# Mutating an antibody Fv against a Leucobacter DUF3892 protein

The target is a DUF3892 domain-containing protein from an unclassified Leucobacter.

Target sequence: MMFEITAVRYGGARKTEQTITRYQLRNPETGVVSEADKETLVEWVDAGTRAYVGDGPDRAWLRVVRSFPNYLRTQADADEKNNLTSLAEF

Starting Fv, with each chain numbered sequentially: VH: QVQLQQSGADLVRPGASVKLSCTASGFTIKNDDMHWVKQRPEQGLEWIGRIDAKNGETKYAPKFQDKATLTADTSSNTAYLQLSSLTSEDTAVYYCGRLYYKFSWGQGTTLTVSS VL: DIVMTQSQKLMSTSVGDRVSITCKASQIVSYFLAWYQQKPGQSPKPLIYLASSRETGVPDRFTGSGSGTDFTLTINNVQSDDLADYFCLQINSVPLTFGAGTKLELK

Folding the sequences together gives this model.
């Protein structure tokens, strides 16, 4: 299962990858949009679900950061435009 | 507010083709997938396919692969469903829409195929 | 194709009752299941996404449950406005497939 992350929601005033609480997801195969909270998406990515930000060959893949609590980050990359904090809020 | 306005009811002959339209307001179709669904009273709801208006990519249900063609015109913010080689089985209401938690469907287009 | 089966085609009920409408998938769809309501002459209206999450504006007397292959839409304290057709939709894989629907009517 693969999801494009198209928007994010933060839990407070700081806008960092760690403070994101919900994700808007698009399944690129079906074209159906849904949403998931951070805990759920962390579990899915840990179980092998692929999630990404951006289009085409320059898409940035998500990984779980081990923390308390765990959270999601895009891979380290020179292109800051393809990261979670550059996405629209919903 | 998000709205989808579909083209009006149509009466067409068997063997013809028809192109149904779905114009969005309150959002830009370029950023979304547009879905089409067929509804007949005794056969229920059938998913035809979807188009990613950003790049023109489509997915079709196998039943509609040779019947339907989905296109989109981002400059007019309009998605299209073309149906070819019409038969009485194509008589139905056709809906366009977005499929996500805050979605909207168009009002439907009634197509009647009759000799 | 994943076949979605709603074994109850018609259910008769009374205002104030509790009704459960079932939907079974022919293959595992995990939580990727939605419920829709449709009244005559209207477009389908979303009720539930991801098996159990209510859409904005849907009363909490509508409850979705289940995962995998077996799903239930429960309507508590049925109101006259709830008399409609109810469809499940799997959103796990193409082609997207609907159940045949369950009509809820008043006794």
């Amino acid at each position: 299962m693969m999801f494009e992350i198209t928007a994010v929601r933060y839990g407070g005033a700081r806008k960092t990858e760690q403070t994101i609480t919900r994700y808007q997801l698009r399944n690129p195969e079906t074209g159906v949009v849904s949403e998931a909270d951070k805990e759920t998406l962390v579990e899915w990515v840990d179980a092998g679900t692929r999630a990404y930000v951006g289009d085409g060959p320059d898409r940035a893949w998500l990984r779980v950061v081990r923390s308390f609590p765990n959270y999601l980050r895009t891979q380290a990359d020179a292109d800051e435009k393809n990261n979670l904090t550059s996405l629209a809020e919903f | 507010q998000v709205q989808l306005q579909q083209s009006g009811a149509d009466l067409v002959r068997p063997g013809a083709s028809v192109k149904l339209s779905c114009t969005a307001s309150g959002f830009t179709i370029k950023n979304d997938d547009m879905h089409w669904v067929k509804q007949r009273p005794e056969q229920g709801l059938e998913w035809i396919g979807r188009i990613d208006a950003k790049n023109g990519e489509t997915k079709y249900a196998p039943k509609f692969q040779d019947k339907a063609t989905l296109t989109a015109d981002t400059s007019s913010n309009t998605a299209y469903l073309q149906l070819s080689s019409l038969t009485s089985e194509d008589t139905a209401v056709y809906y366009c829409g977005r499929l996500y938690y805050k979605f909207s469907w168009g009002q439907g287009t009634t197509l009647t195929v009759s000799s | 194709d994943i076949v979605m089966t709603q074994s109850q085609k018609l259910m008769s009920t009374s205002v104030g009752d509790r009704v459960s409408i079932t939907c079974k998938a022919s293959q595992i769809v995990s939580y990727f299941l939605a419920w829709y309501q449709q009244k005559p002459g209207q477009s389908p209206k979303p009720l539930i996404y991801l098996a159990s999450s209510r859409e904005t504006g849907v009363p909490d007397r509508f409850t979705g449950s289940g995962s995998g292959t077996d799903f239930t839409l429960t309507i508590n304290n049925v109101q006259s406005d709830d008399l409609a057709d109810y469809f499940c939709l799997q959103i796990n894989s193409v082609p997207l497939t609907f159940g045949a629907g369950t009509k809820l009517e008043l006794k």

Nothing here has been measured in a lab: every structure is computed, and every effect is judged from a predicted interface.

## Heavy Y101K

Predicted affinity after heavy Y101K stands below that of the template, meaning the best design so far, which here is the starting Fv. The tyrosine, in CDR-H3, packs against target E35. Lysine forms a salt bridge with that glutamate and rests against target V33.

The new contacts look attractive and do not explain the decline. One possibility is that an exposed charge pair, competing with water, is worth less than the broad face of a ring. Tyrosine stays.

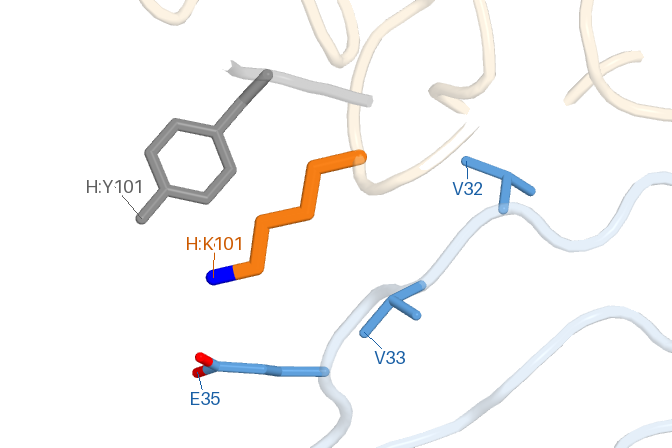
Heavy Y101K beside target V32, V33 and E35, with the old binder laid onto the new pose; in the close-ups the old side chain is gray, the new one orange and the target blue. Each close-up shows one of several predicted models, with close polar atoms joined by dashes; the text follows the consensus of the predictions, so the two can differ.

## Light I91D

The light I91D variant is expected to lose a great deal of affinity for the target. In the template, this CDR-L3 isoleucine sits against target V32, one hydrophobic side chain on another. With aspartate, the complex cannot be placed reliably, so there are no new contacts to read. A carboxylate pressed against valine would shed water without gaining a polar partner, which is a likely reason for the loss. The mutation is dropped.

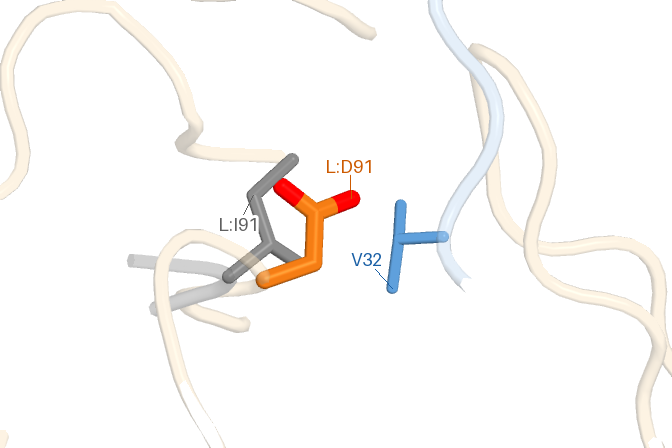
Light I91D near target V32, with the variant laid onto the earlier design's pose.

## Light V94S

Assessed for binding to the target, the light V94S variant is predicted to bind less strongly than the template. Valine at this CDR-L3 position leans on E29 and T30 in a target loop, whereas serine only grazes them. Even polar residues have carbon atoms to pack against, and serine is probably too small to cover them. Valine is retained.

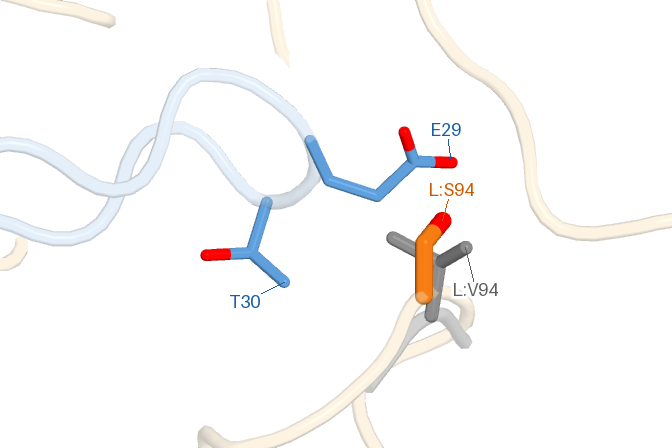
Light V94S next to target E29 and T30.

## Light L96R

In a word, the prediction for light L96R is worse, and by a wide margin. The CDR-L3 leucine packs against target T30, and the arginine variant yields no trustworthy binding geometry. This position usually lies close to where the heavy and light domains meet, so a long, charged side chain may be hard to accommodate. The template is unchanged.

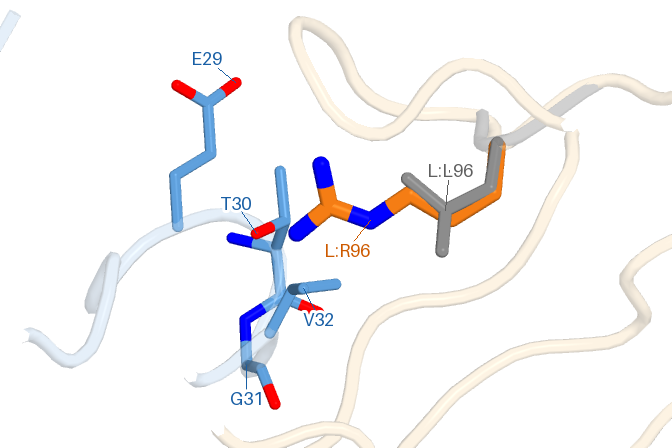
Light L96R near target E29, T30, G31 and V32, with the variant laid onto the earlier design's pose.

## Light N92L

As a variant of the template, light N92L is a stronger predicted binder. The asparagine in CDR-L3 only brushes target M1, N27 and T30. Leucine packs against M1, and its backbone hydrogen-bonds to N27. Elsewhere, heavy R50 no longer lies close to the like-charged target R26.

Methionine offers a flexible, nonpolar surface that plausibly suits leucine better than an amide. The hydrogen bond belongs to the main chain, so leucine could help it only indirectly, by settling the loop. This variant becomes the template.

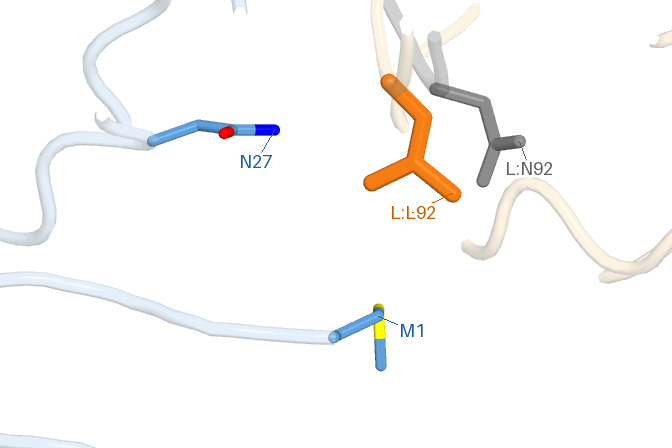
Light N92L with target M1 and N27.

## Heavy L99I

Modelled affinity after heavy L99I falls below that of the template. Leucine in CDR-H3 packs against both T30 and V32 of the target. Isoleucine keeps V32, gives up T30 and makes a backbone-to-backbone hydrogen bond with V33.

The neighbors shift too. Heavy Y100 loses its own backbone bond to V33, heavy Y101 loses a hydrogen bond to target Q24, and heavy R50 is close to target R26 again. Isoleucine branches nearer the backbone than leucine, and in this template the resulting rearrangement seems to cost more than it returns. Leucine remains in place.

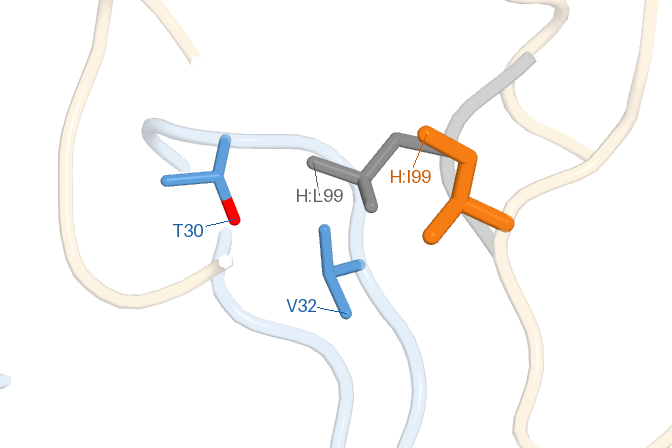
Heavy L99I beside target T30 and V32.

## Light L92Y

The light L92Y variant is computed to lose affinity sharply. Like leucine, tyrosine packs against target M1 and keeps the backbone hydrogen bond to N27, so the local contacts do not account for the result.

Further away, light F32 gains contact with M1, while light Y31 loses its hydrogen bond to the backbone of target E35 and light V94 loses its backbone bond to E29. The larger ring may be nudging the light chain loops out of position. Leucine is kept.

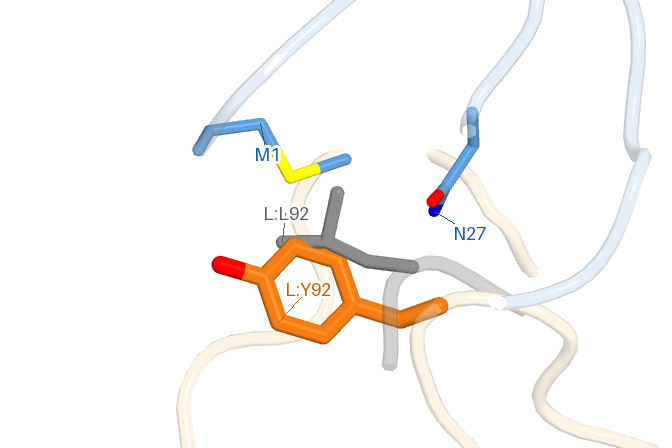
Light L92Y with target M1 and N27.

## Light S93T

When binding is modelled, the light S93T variant holds the target about as strongly as the template does. Serine in CDR-L3 hardly reaches target E29 and T30, while threonine forms a hydrogen bond with E29. An exposed hydrogen bond often just replaces one made with water, which may be why it brings no clear gain. The template keeps serine.

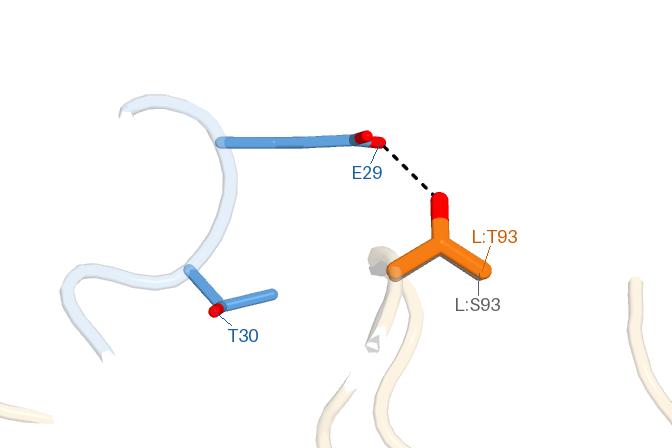
Light S93T near target E29 and T30.

## Heavy R50N

Summed up in a word, heavy R50N is predicted to be worse. The CDR-H2 arginine hydrogen-bonds to the backbone of target E29. The shorter asparagine makes only glancing contact with E29 and T30, and heavy Y101 also loses its packing on target E35. Arginine's reach appears to matter, since it carries hydrogen bond donors all the way to the target's main chain. It stays.

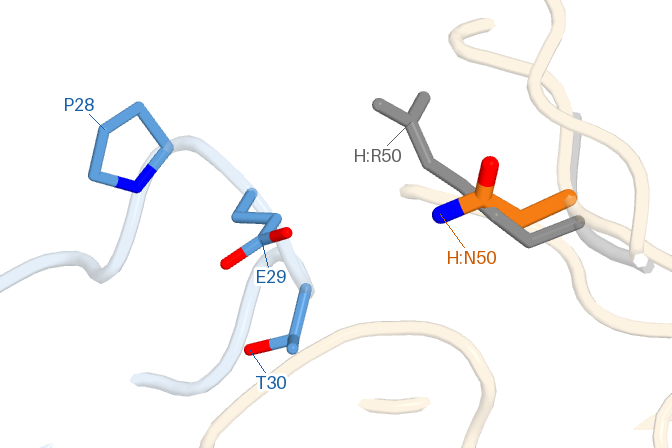
Heavy R50N facing target P28, E29 and T30.

## Light L92Q

Relative to the template, light L92Q is a much weaker binder in the prediction. Leucine's packing on target M1 and its backbone bond to N27 both go, leaving glutamine skimming M1, N27 and T30, much as the original asparagine did. CDR-H3 also loosens: heavy L99 leaves target T30, and heavy Y100 and Y101 lose their hydrogen bonds to V33 and Q24, respectively.

Taken together, asparagine, glutamine and tyrosine suggest that this site prefers a nonpolar side chain of moderate size. Leucine is carried forward.

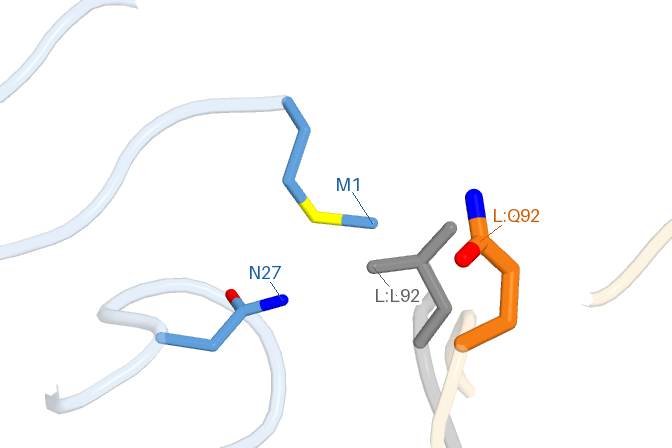
Light L92Q with target M1 and N27.

## Light S30Y

Computed affinity after light S30Y stands above that of the template. Serine in CDR-L1 scarcely meets W44, which lies in a target helix. Tyrosine spans the gap and packs against both W44 and M1. Tryptophan and methionine are good partners for an aromatic ring, so covering them is the likely benefit. A salt bridge also appears between heavy K54 and target D55 and may contribute. This variant is the new template.

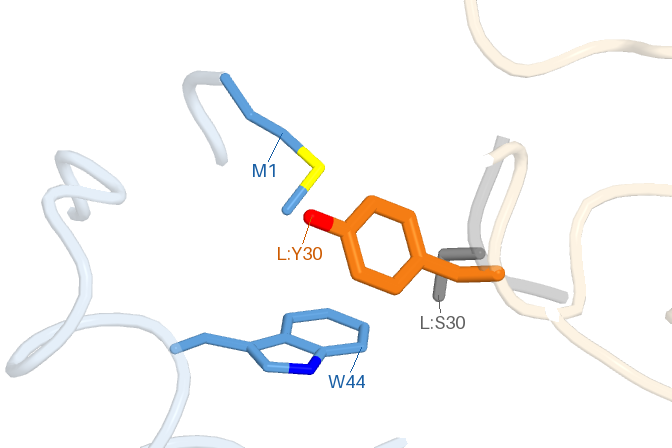
Light S30Y beside target M1 and W44.

## Light Y31K + V94H

The light Y31K + V94H variant is expected to lose affinity heavily. In the template, Y31 of CDR-L1 packs against target S34 and W44 and hydrogen-bonds to the backbone of E35. V94 of CDR-L3 packs against target E29 and bonds to it through its own backbone.

The double mutant has no dependable pose. Lysine removes a ring from beside W44, and histidine puts a bulkier, more polar group against the target loop. Either could be harmful, and their effects cannot be separated. Neither is adopted.

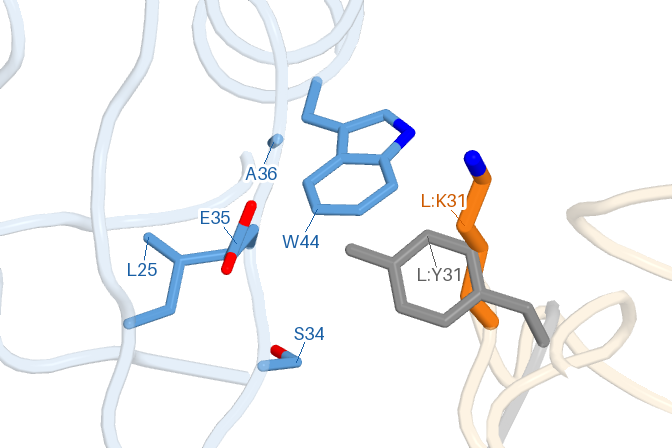
Light Y31K with target L25, S34, E35, A36 and W44.

## Heavy D52N + L99I

Judged on predicted binding, the heavy D52N + L99I variant binds more strongly than the template. Position 52 in CDR-H2 makes only marginal contact with target R26, whether as aspartate or asparagine. The salt bridge it made in the starting Fv is already absent, so there may be little to lose by removing the charge.

Isoleucine 99 again keeps target V32, leaves T30 and forms the backbone bond with V33 in place of heavy Y100. This time Y100 gains a hydrogen bond to target Q24. Heavy R50 packs against T30, though it also nears R26, while heavy D33 and H35 come off T30.

L99I alone was unfavorable in an earlier template that lacked light Y30, and D52N has not been tried alone. The gain therefore belongs to the pair in this background, and both mutations enter the template.

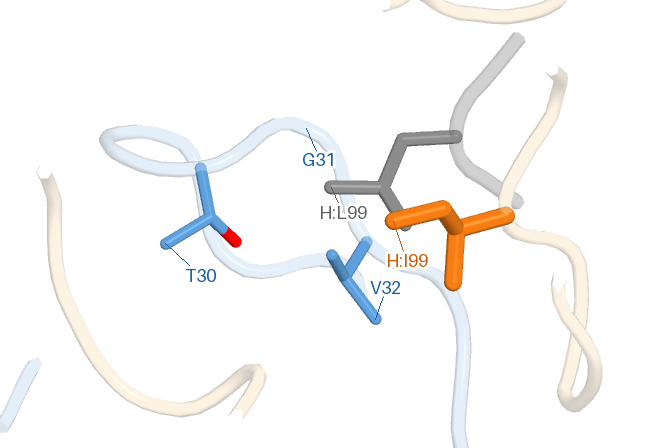
Heavy L99I beside target T30, G31 and V32.

## Heavy Y101I

The one-word prediction for heavy Y101I is worse. By now the tyrosine hydrogen-bonds to target Q24, pairs its backbone with V33 and packs against S34 and E35. Isoleucine retains only the E35 packing, and a new contact between heavy K59 and target E29 evidently does not compensate. As lysine also fell short here, the site seems to prefer a broad ring with a polar tip. Tyrosine stays.

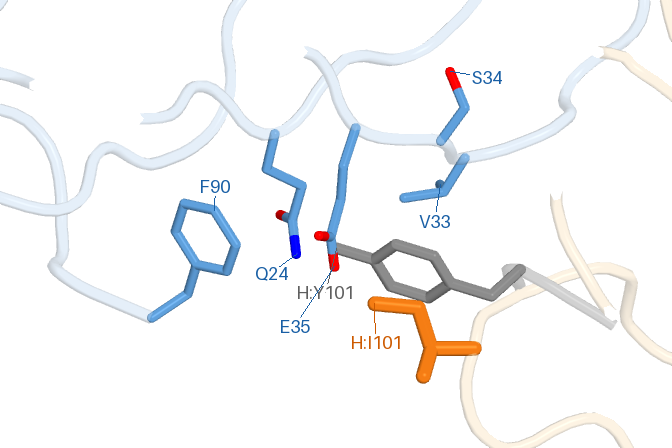
Heavy Y101I among target Q24, V33, S34, E35 and F90.

## Heavy H35W

Compared with the template, heavy H35W is modelled as a weaker binder. The CDR-H1 histidine lightly touches target T30, G31 and V32, and tryptophan, despite its size, makes no consistent target contact. Heavy I99 and Y101 lose their backbone bonds to V33, and heavy Y100 loses its bond to Q24. The bulky ring probably disturbs the support beneath CDR-H3, so a residue with little direct contact can still matter. Histidine is retained.

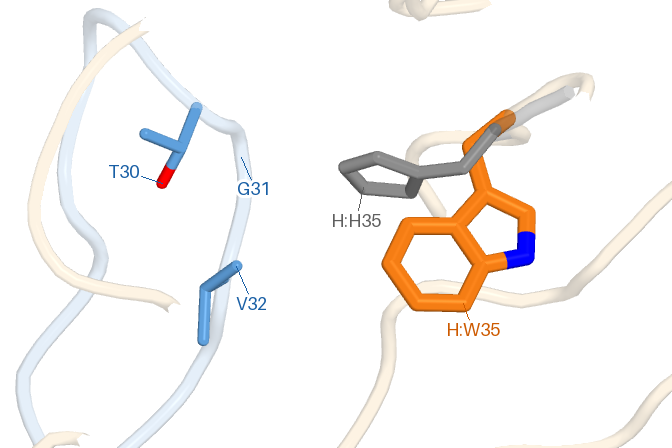
Heavy H35W near target T30, G31 and V32.

## Light Y30F

Predicted affinity after light Y30F is about level with that of the template. Phenylalanine packs against target M1 and W44 just as tyrosine does. The two differ only by a hydroxyl, which suggests that the ring does the work at this position. With no clear gain, the template keeps tyrosine.

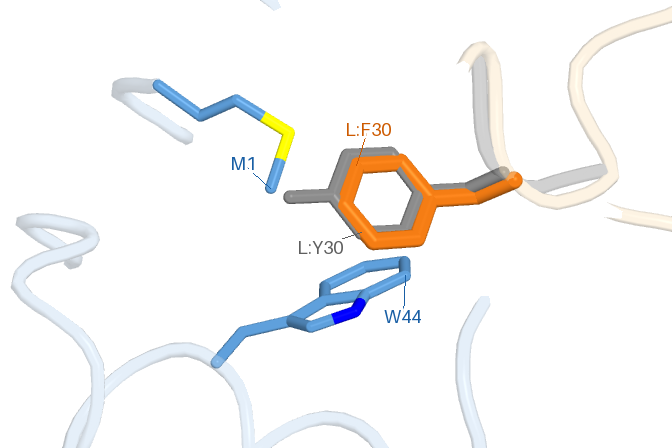
Light Y30F beside target M1 and W44.

## The resulting design

The best design overall carries light S30Y + N92L and heavy D52N + L99I. It is predicted to bind far better than the starting Fv, with a confidently modelled interface.

Final sequence: VH: QVQLQQSGADLVRPGASVKLSCTASGFTIKNDDMHWVKQRPEQGLEWIGRINAKNGETKYAPKFQDKATLTADTSSNTAYLQLSSLTSEDTAVYYCGRIYYKFSWGQGTTLTVSS VL: DIVMTQSQKLMSTSVGDRVSITCKASQIVYYFLAWYQQKPGQSPKPLIYLASSRETGVPDRFTGSGSGTDFTLTINNVQSDDLADYFCLQILSVPLTFGAGTKLELK

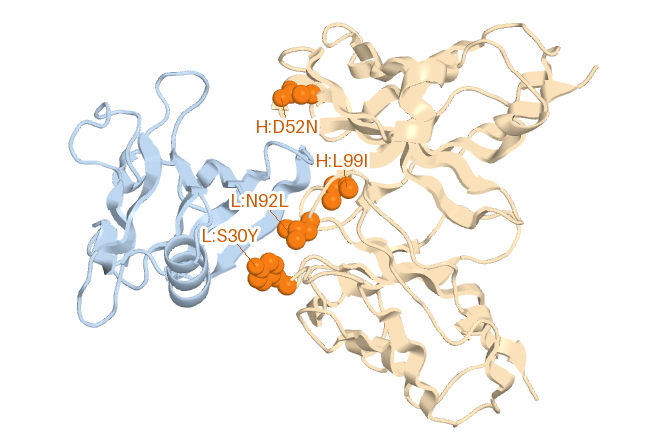
The whole final complex, with the target in pale blue, the binder in pale orange and the side chains that differ from the start as orange spheres.

## What this target wants from a binder

The predictions favor nonpolar cover for target M1 and W44, using tyrosine or phenylalanine at light 30 and leucine at light 92. Light Y31 and F32 add further rings against W44, although neither was tested alone.

Along the target's E29 to V32 stretch, they favor compact hydrophobic side chains: I91, V94 and L96 on the light chain, and leucine or isoleucine at heavy 99, depending on the background. The favored design has isoleucine there together with heavy N52. Its polar anchors include heavy R50 reaching the backbone of P28 and E29, CDR-H3 pairing with the backbone of V33, and heavy Y100 and Y101 bonding to Q24. Salt bridges from heavy D33 to target R26 and heavy K54 to target D55 are present, but these heavy chain residues were never mutated.

The predictions argue against charge at light 91 or 96, an amide or a large ring at light 92, shrinking light 94 or heavy 50, tryptophan at heavy 35, and trading heavy Y101 for lysine or isoleucine. Overall, they favor well-fitted packing that preserves the backbone hydrogen bonds over an added salt bridge or side-chain hydrogen bond alone.